# Reading a nanobody interface on arsenate reductase

The target is arsenate reductase from the Rhizobium/Agrobacterium group: MSVMIYHNNRCSTSRAVLDIIREAGIEPIINDYMKTPPSHEEMLALLLAMDMSPRQLLRTKERVYLSLNLDDEKKTDREIIDAMLAHPELIERPIVVTEKGIKVCRPKTRVLELL

The starting binder is a 125-residue nanobody: QVQLQESGGGLVQAGGSLRLSCTTSGFTFYKYVMSWFRQAPGEEREFVGAISRSSRQMDYADSVEGRFTISRDNAKNTFYLQMNSLKTEDTAVYYCARLSLGKHNVRDPRYVDVWGQGTQVTVSS

The site includes a target helix carrying L47 and L48, followed by a loop carrying D51 and M52. The nanobody meets it mostly through CDR2, its second binding loop, with V33 of CDR1 and H104 of CDR3 alongside. Numbering is sequential along each chain and follows no antibody scheme.

All structures and binding outcomes here come from computation, and none has been measured. Each variant is made from the running best and compared with it.

## Around target L48 and D51

What does S52N do in CDR2? It brings a large predicted loss. Binder S52 lies against target L48 and hydrogen-bonds to target D51, whereas the variant has no reliable pose. Asparagine can also form hydrogen bonds, so its extra bulk or different geometry may be the problem.

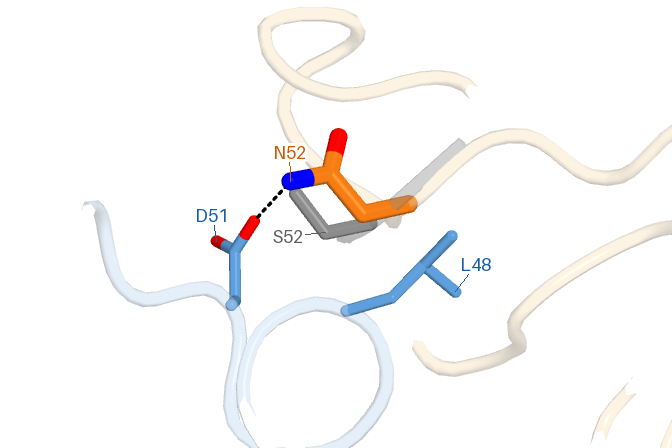
S52N beside target L48 and D51, with the old side chain gray, the new one orange and target residues blue. These views use one predicted model apiece and draw its polar contacts as dashes; the description keeps to bonds found in a majority of the models.

How does the smaller S52A fare, paired with L101K in CDR3? The pair ranks lower. Alanine lacks the hydroxyl that can bond to target D51, and binder L101, which grazes target E99 and K100, becomes charged. The pose is uncertain, and either mutation could be responsible.

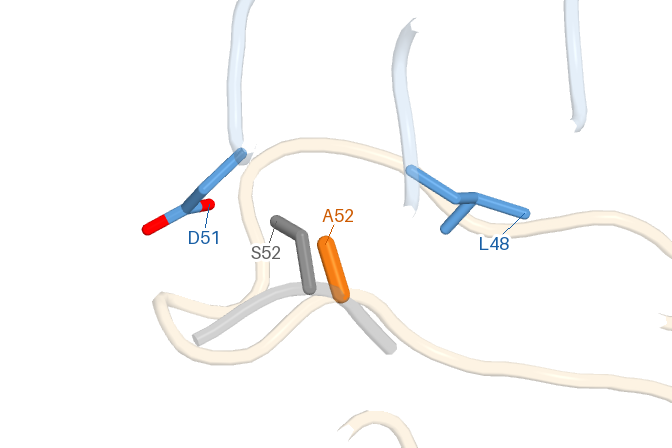
S52A beside target L48 and D51.

What if R53S and H104G shorten side chains in CDR2 and CDR3? Together they are predicted to be harmless, with no real gain. Binder S53 hydrogen-bonds to target D51, replacing the arginine's bonds to the backbone of target A49 and M50, and binder R56 adds a backbone hydrogen bond to D51. Glycine gives up the histidine's packing against target A45, L46 and I102. These changes may offset each other.

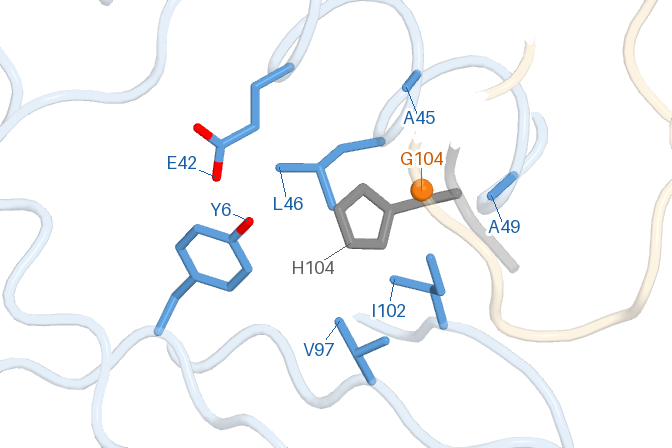
H104G with target residues including A45, L46 and I102.

Do the charges of V33D in CDR1 and V106K in CDR3 suit the site? They are expected to reduce affinity, and the starting design remains the running best. Binder V33 rests on target L48, which V106 also brushes. The variant cannot be placed with confidence, but charged groups are plausibly poor neighbors for a leucine.

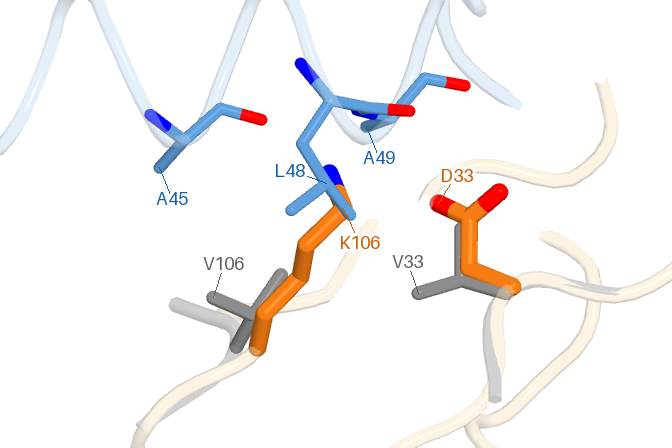
V33D and V106K laid onto the earlier pose, near target A45, L48 and A49.

## CDR2 along the target's helix and loop

What happens when Q57F puts an aromatic ring in CDR2? The predicted gain is large, and this variant becomes the running best. The glutamine contacts target L47 and L48; phenylalanine keeps these and reaches target L44, P54 and I81. A broad nonpolar ring probably suits this hydrophobic patch better than an amide does. Elsewhere, binder D59 settles against target L48, while binder H104 loses its packing with target L46.

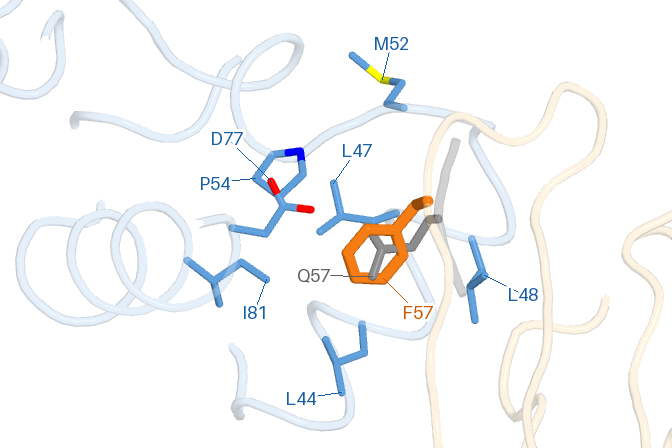
Q57F among target L44, L47, L48, P54 and I81.

With F57 in place, what follows from removing two arginines through R53S and R56G? The calculation disfavors the pair. Binder S53 lacks the arginine's hydrogen bonds to target A49 and D51. Binder G56 makes a backbone bond to target D51 but loses the packing against D51, M52 and Q56, and the bond to Q56. Binder F57 also slips off target I81. Since R53S is tolerated in the earlier pair, R56G is the likelier cause, though it is not tested alone.

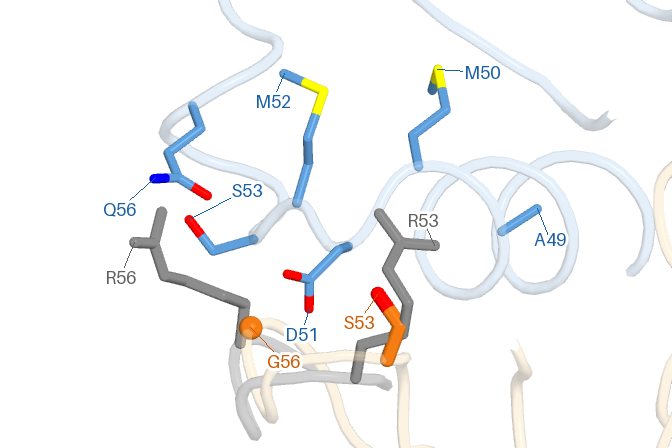
R56G and R53S near target A49, D51, M52 and Q56.

How do R56F and F57H compare? They rank far lower. Phenylalanine at binder position 56 only skims target D51 and Q56. The histidine hydrogen-bonds to the backbone of target M52 but retains only L48 from the hydrophobic patch. Binder A50 loses its packing on target L48, and binder R53 its bonds to target A49 and D51. The new bond, and binder H104's return to target L46, apparently cannot compensate.

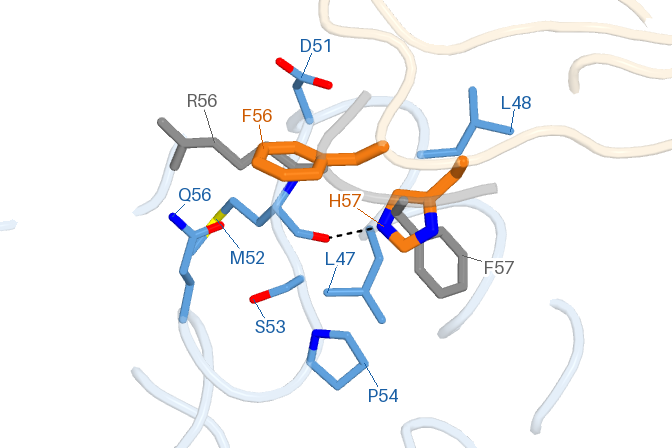
F57H and R56F near target L48, D51, M52 and Q56.

What about I51L with S55N, both in CDR2? The result is a large predicted loss. Before and after, binder position 51 has only marginal contact with target L48, as does position 55 with target D51. The contacts do not explain the result; an effect on the shape of CDR2 is one possibility.

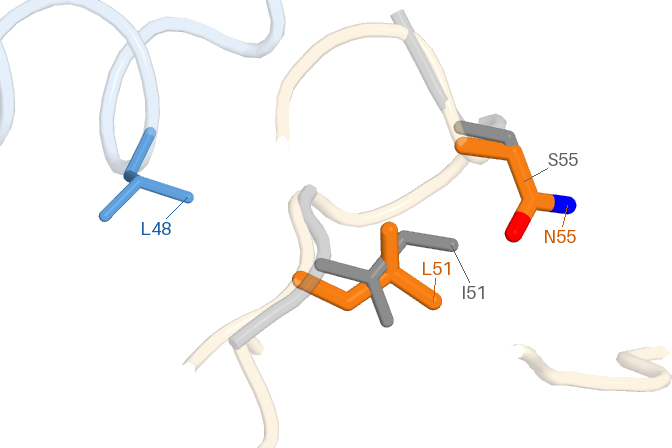
I51L and S55N with target L48.

Does lengthening two CDR2 side chains with S55R and D59E matter? The pair is strongly disfavored by the calculation. Binder R55, like the serine, hardly reaches target D51, and binder E59 lies against target L44 and L48 as the aspartate does. Again, the contacts offer no clear reason.

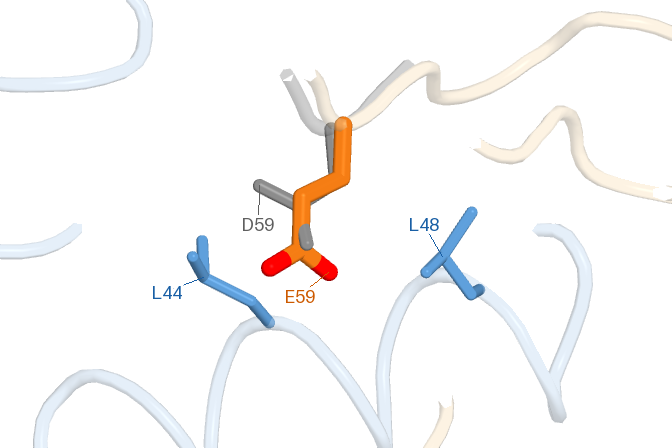
D59E beside target L44 and L48.

What if R53W and R56D exchange the arginines for a ring and an acid? This is predicted to be very harmful. The arginines hydrogen-bond to target A49, D51 and Q56, and no dependable pose emerges for their replacements. Aspartate may be repelled by target D51, and tryptophan may be hard to accommodate.

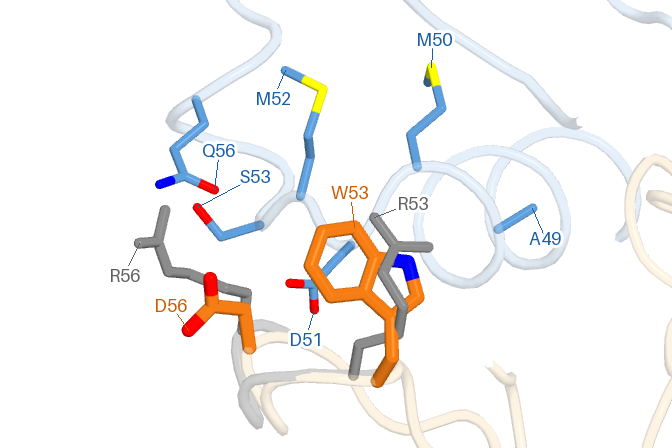
R56D and R53W near target A49, D51, M52 and Q56.

And if R53S and S54R shift an arginine one place along? The variant ranks higher and becomes the running best. Binder S53 now makes little contact, while R54 keeps the backbone hydrogen bond to target D51 and packs against it in place of the serine's side-chain bond. Binder R56 gains a backbone bond to D51, and binder L101 packs against target K100. The loop may sit better around the acidic residue, but the credit belongs to the pair.

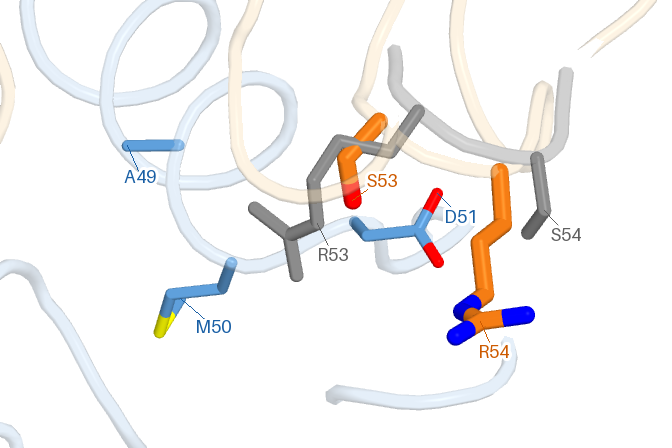
R53S and S54R beside target A49, M50 and D51.

How does this new background respond to S52Y? Affinity is expected to fall sharply. The binder's serine still sits against target L48 and bonds to target D51, while the tyrosine variant has no trustworthy pose. Tyrosine keeps a hydroxyl but carries it on a large ring, for which there is probably no room.

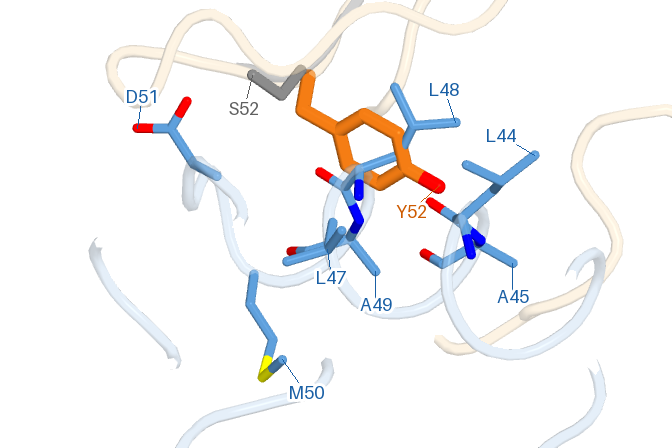
S52Y laid onto the earlier pose, near target L47, L48 and D51.

What comes of S52H together with R56K? They rank far lower. Lysine preserves the charge of binder R56, which lies along target D51 and M52, while histidine enlarges position 52. The pose is unresolved and the effects cannot be separated, although crowding would fit the asparagine and tyrosine results.

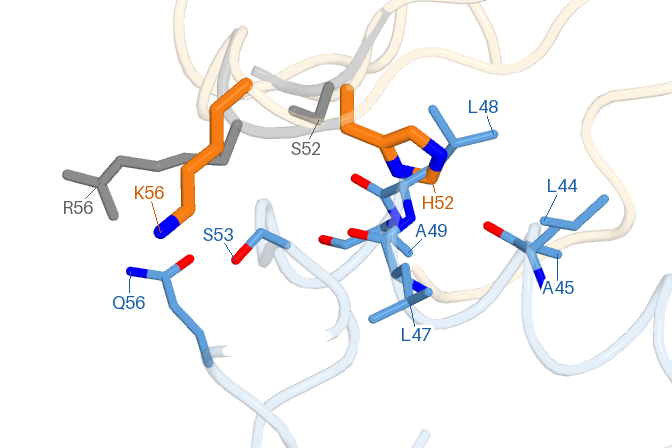
S52H and R56K laid onto the earlier pose, near target L47, L48 and Q56.

Is a different hydrophobic side chain, as in F57M, better or worse? It gives a predicted loss. Methionine keeps contact with target L47, L48 and P54 but loses L44 and I81. As with glutamine and histidine here, less of the patch is covered, suggesting that shape matters along with hydrophobicity.

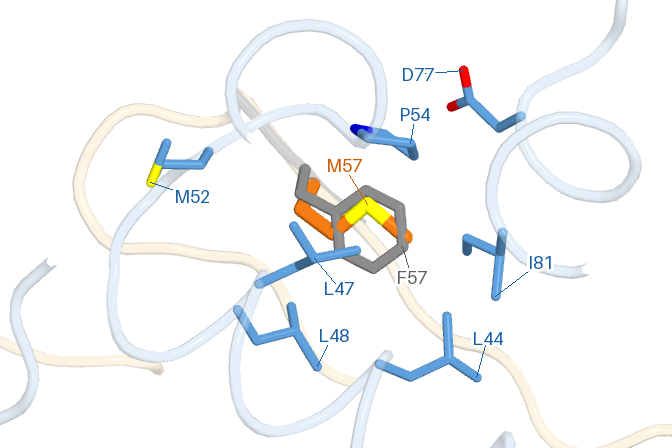
F57M among target L44, L47, L48, P54 and I81.

What does S53K do by returning a positive charge to binder position 53? It is disfavored by the calculation. Lysine packs against target D51, which the serine only grazes, but forms no salt bridge, and binder L101 loses its packing with target K100. An opposite charge nearby does not guarantee a useful interaction.

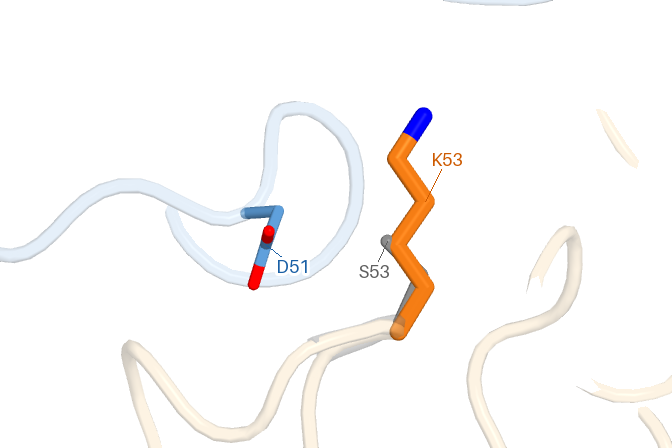
S53K beside target D51.

## CDR3 and the edge of the site

How do Y30S in CDR1 and H104I in CDR3 fare? They are predicted to be helpful, and both join the running best. Binder position 30 has no lasting target contact in either form. Binder H104 by now only brushes the target around E42, A45 and I102, whereas isoleucine packs against E42; binder V106 meanwhile loses its packing on target L48. Firmer contact at 104 may help, but so might an indirect effect of Y30S.

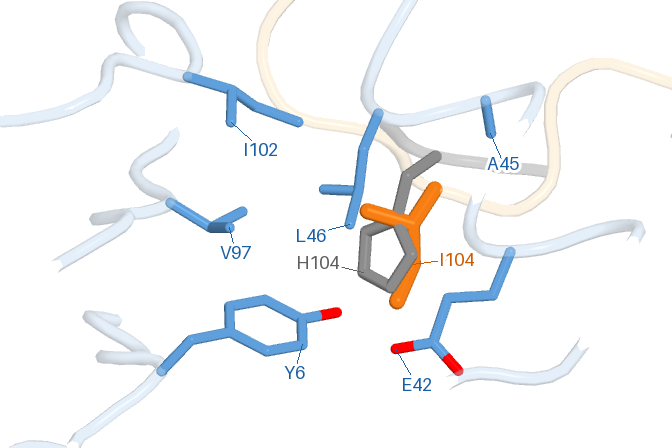
H104I with target residues including E42, A45 and I102.

What about S53M in CDR2 with L101Y in CDR3? The combination ranks lower. Methionine adds packing against target D51, tyrosine keeps the leucine's contact with target K100, and binder R54 gains a salt bridge to D51. These contacts do not account for the predicted loss, though S53K also fares worse than serine.

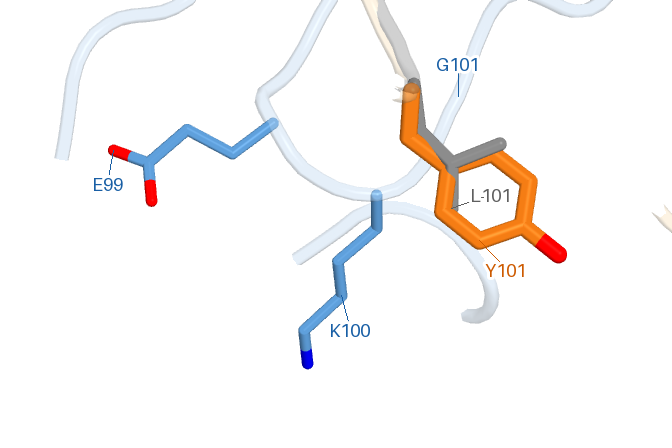
L101Y beside target E99, K100 and G101.

## The whole interface

The best design overall carries Y30S, R53S, S54R, Q57F and H104I. It ranks far above the start, and its interface is predicted with confidence.

Its sequence is: QVQLQESGGGLVQAGGSLRLSCTTSGFTFSKYVMSWFRQAPGEEREFVGAISSRSRFMDYADSVEGRFTISRDNAKNTFYLQMNSLKTEDTAVYYCARLSLGKINVRDPRYVDVWGQGTQVTVSS

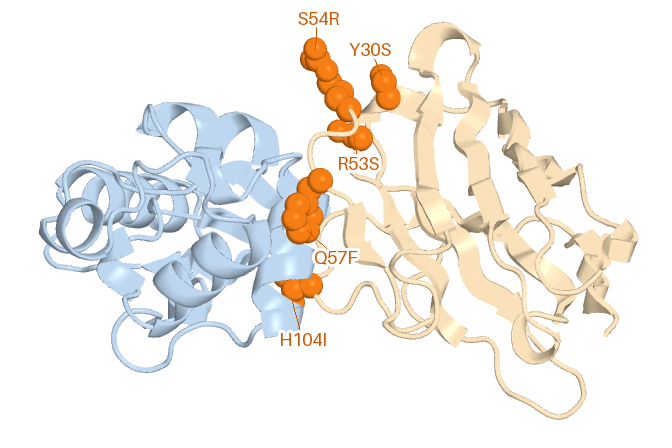
The final complex, with the target pale blue, the binder pale orange and side chains that differ from the start as orange spheres.

The predictions favor a binder that covers the hydrophobic surface around target L48 and hydrogen-bonds to target D51. Phenylalanine at binder position 57 has the clearest support, spanning target L44, L47, L48, P54 and I81, with binder V33, A50 and D59 also lying against L48. At target D51, the favored arrangement is a small hydroxyl side chain at binder position 52, backbone hydrogen bonds involving R54 and R56, and serine at 53. In CDR3, L101, I104 and V106 add aliphatic contacts with target K100, E42 and A45, respectively.

The calculation disfavors larger residues at binder position 52, less complete coverage from 57, and lysine at 53 beside R54. Paired mutations also suggest caution about adding charges near target L48, replacing binder R56, or altering binder I51, S55 and D59, even when the contacts look unchanged.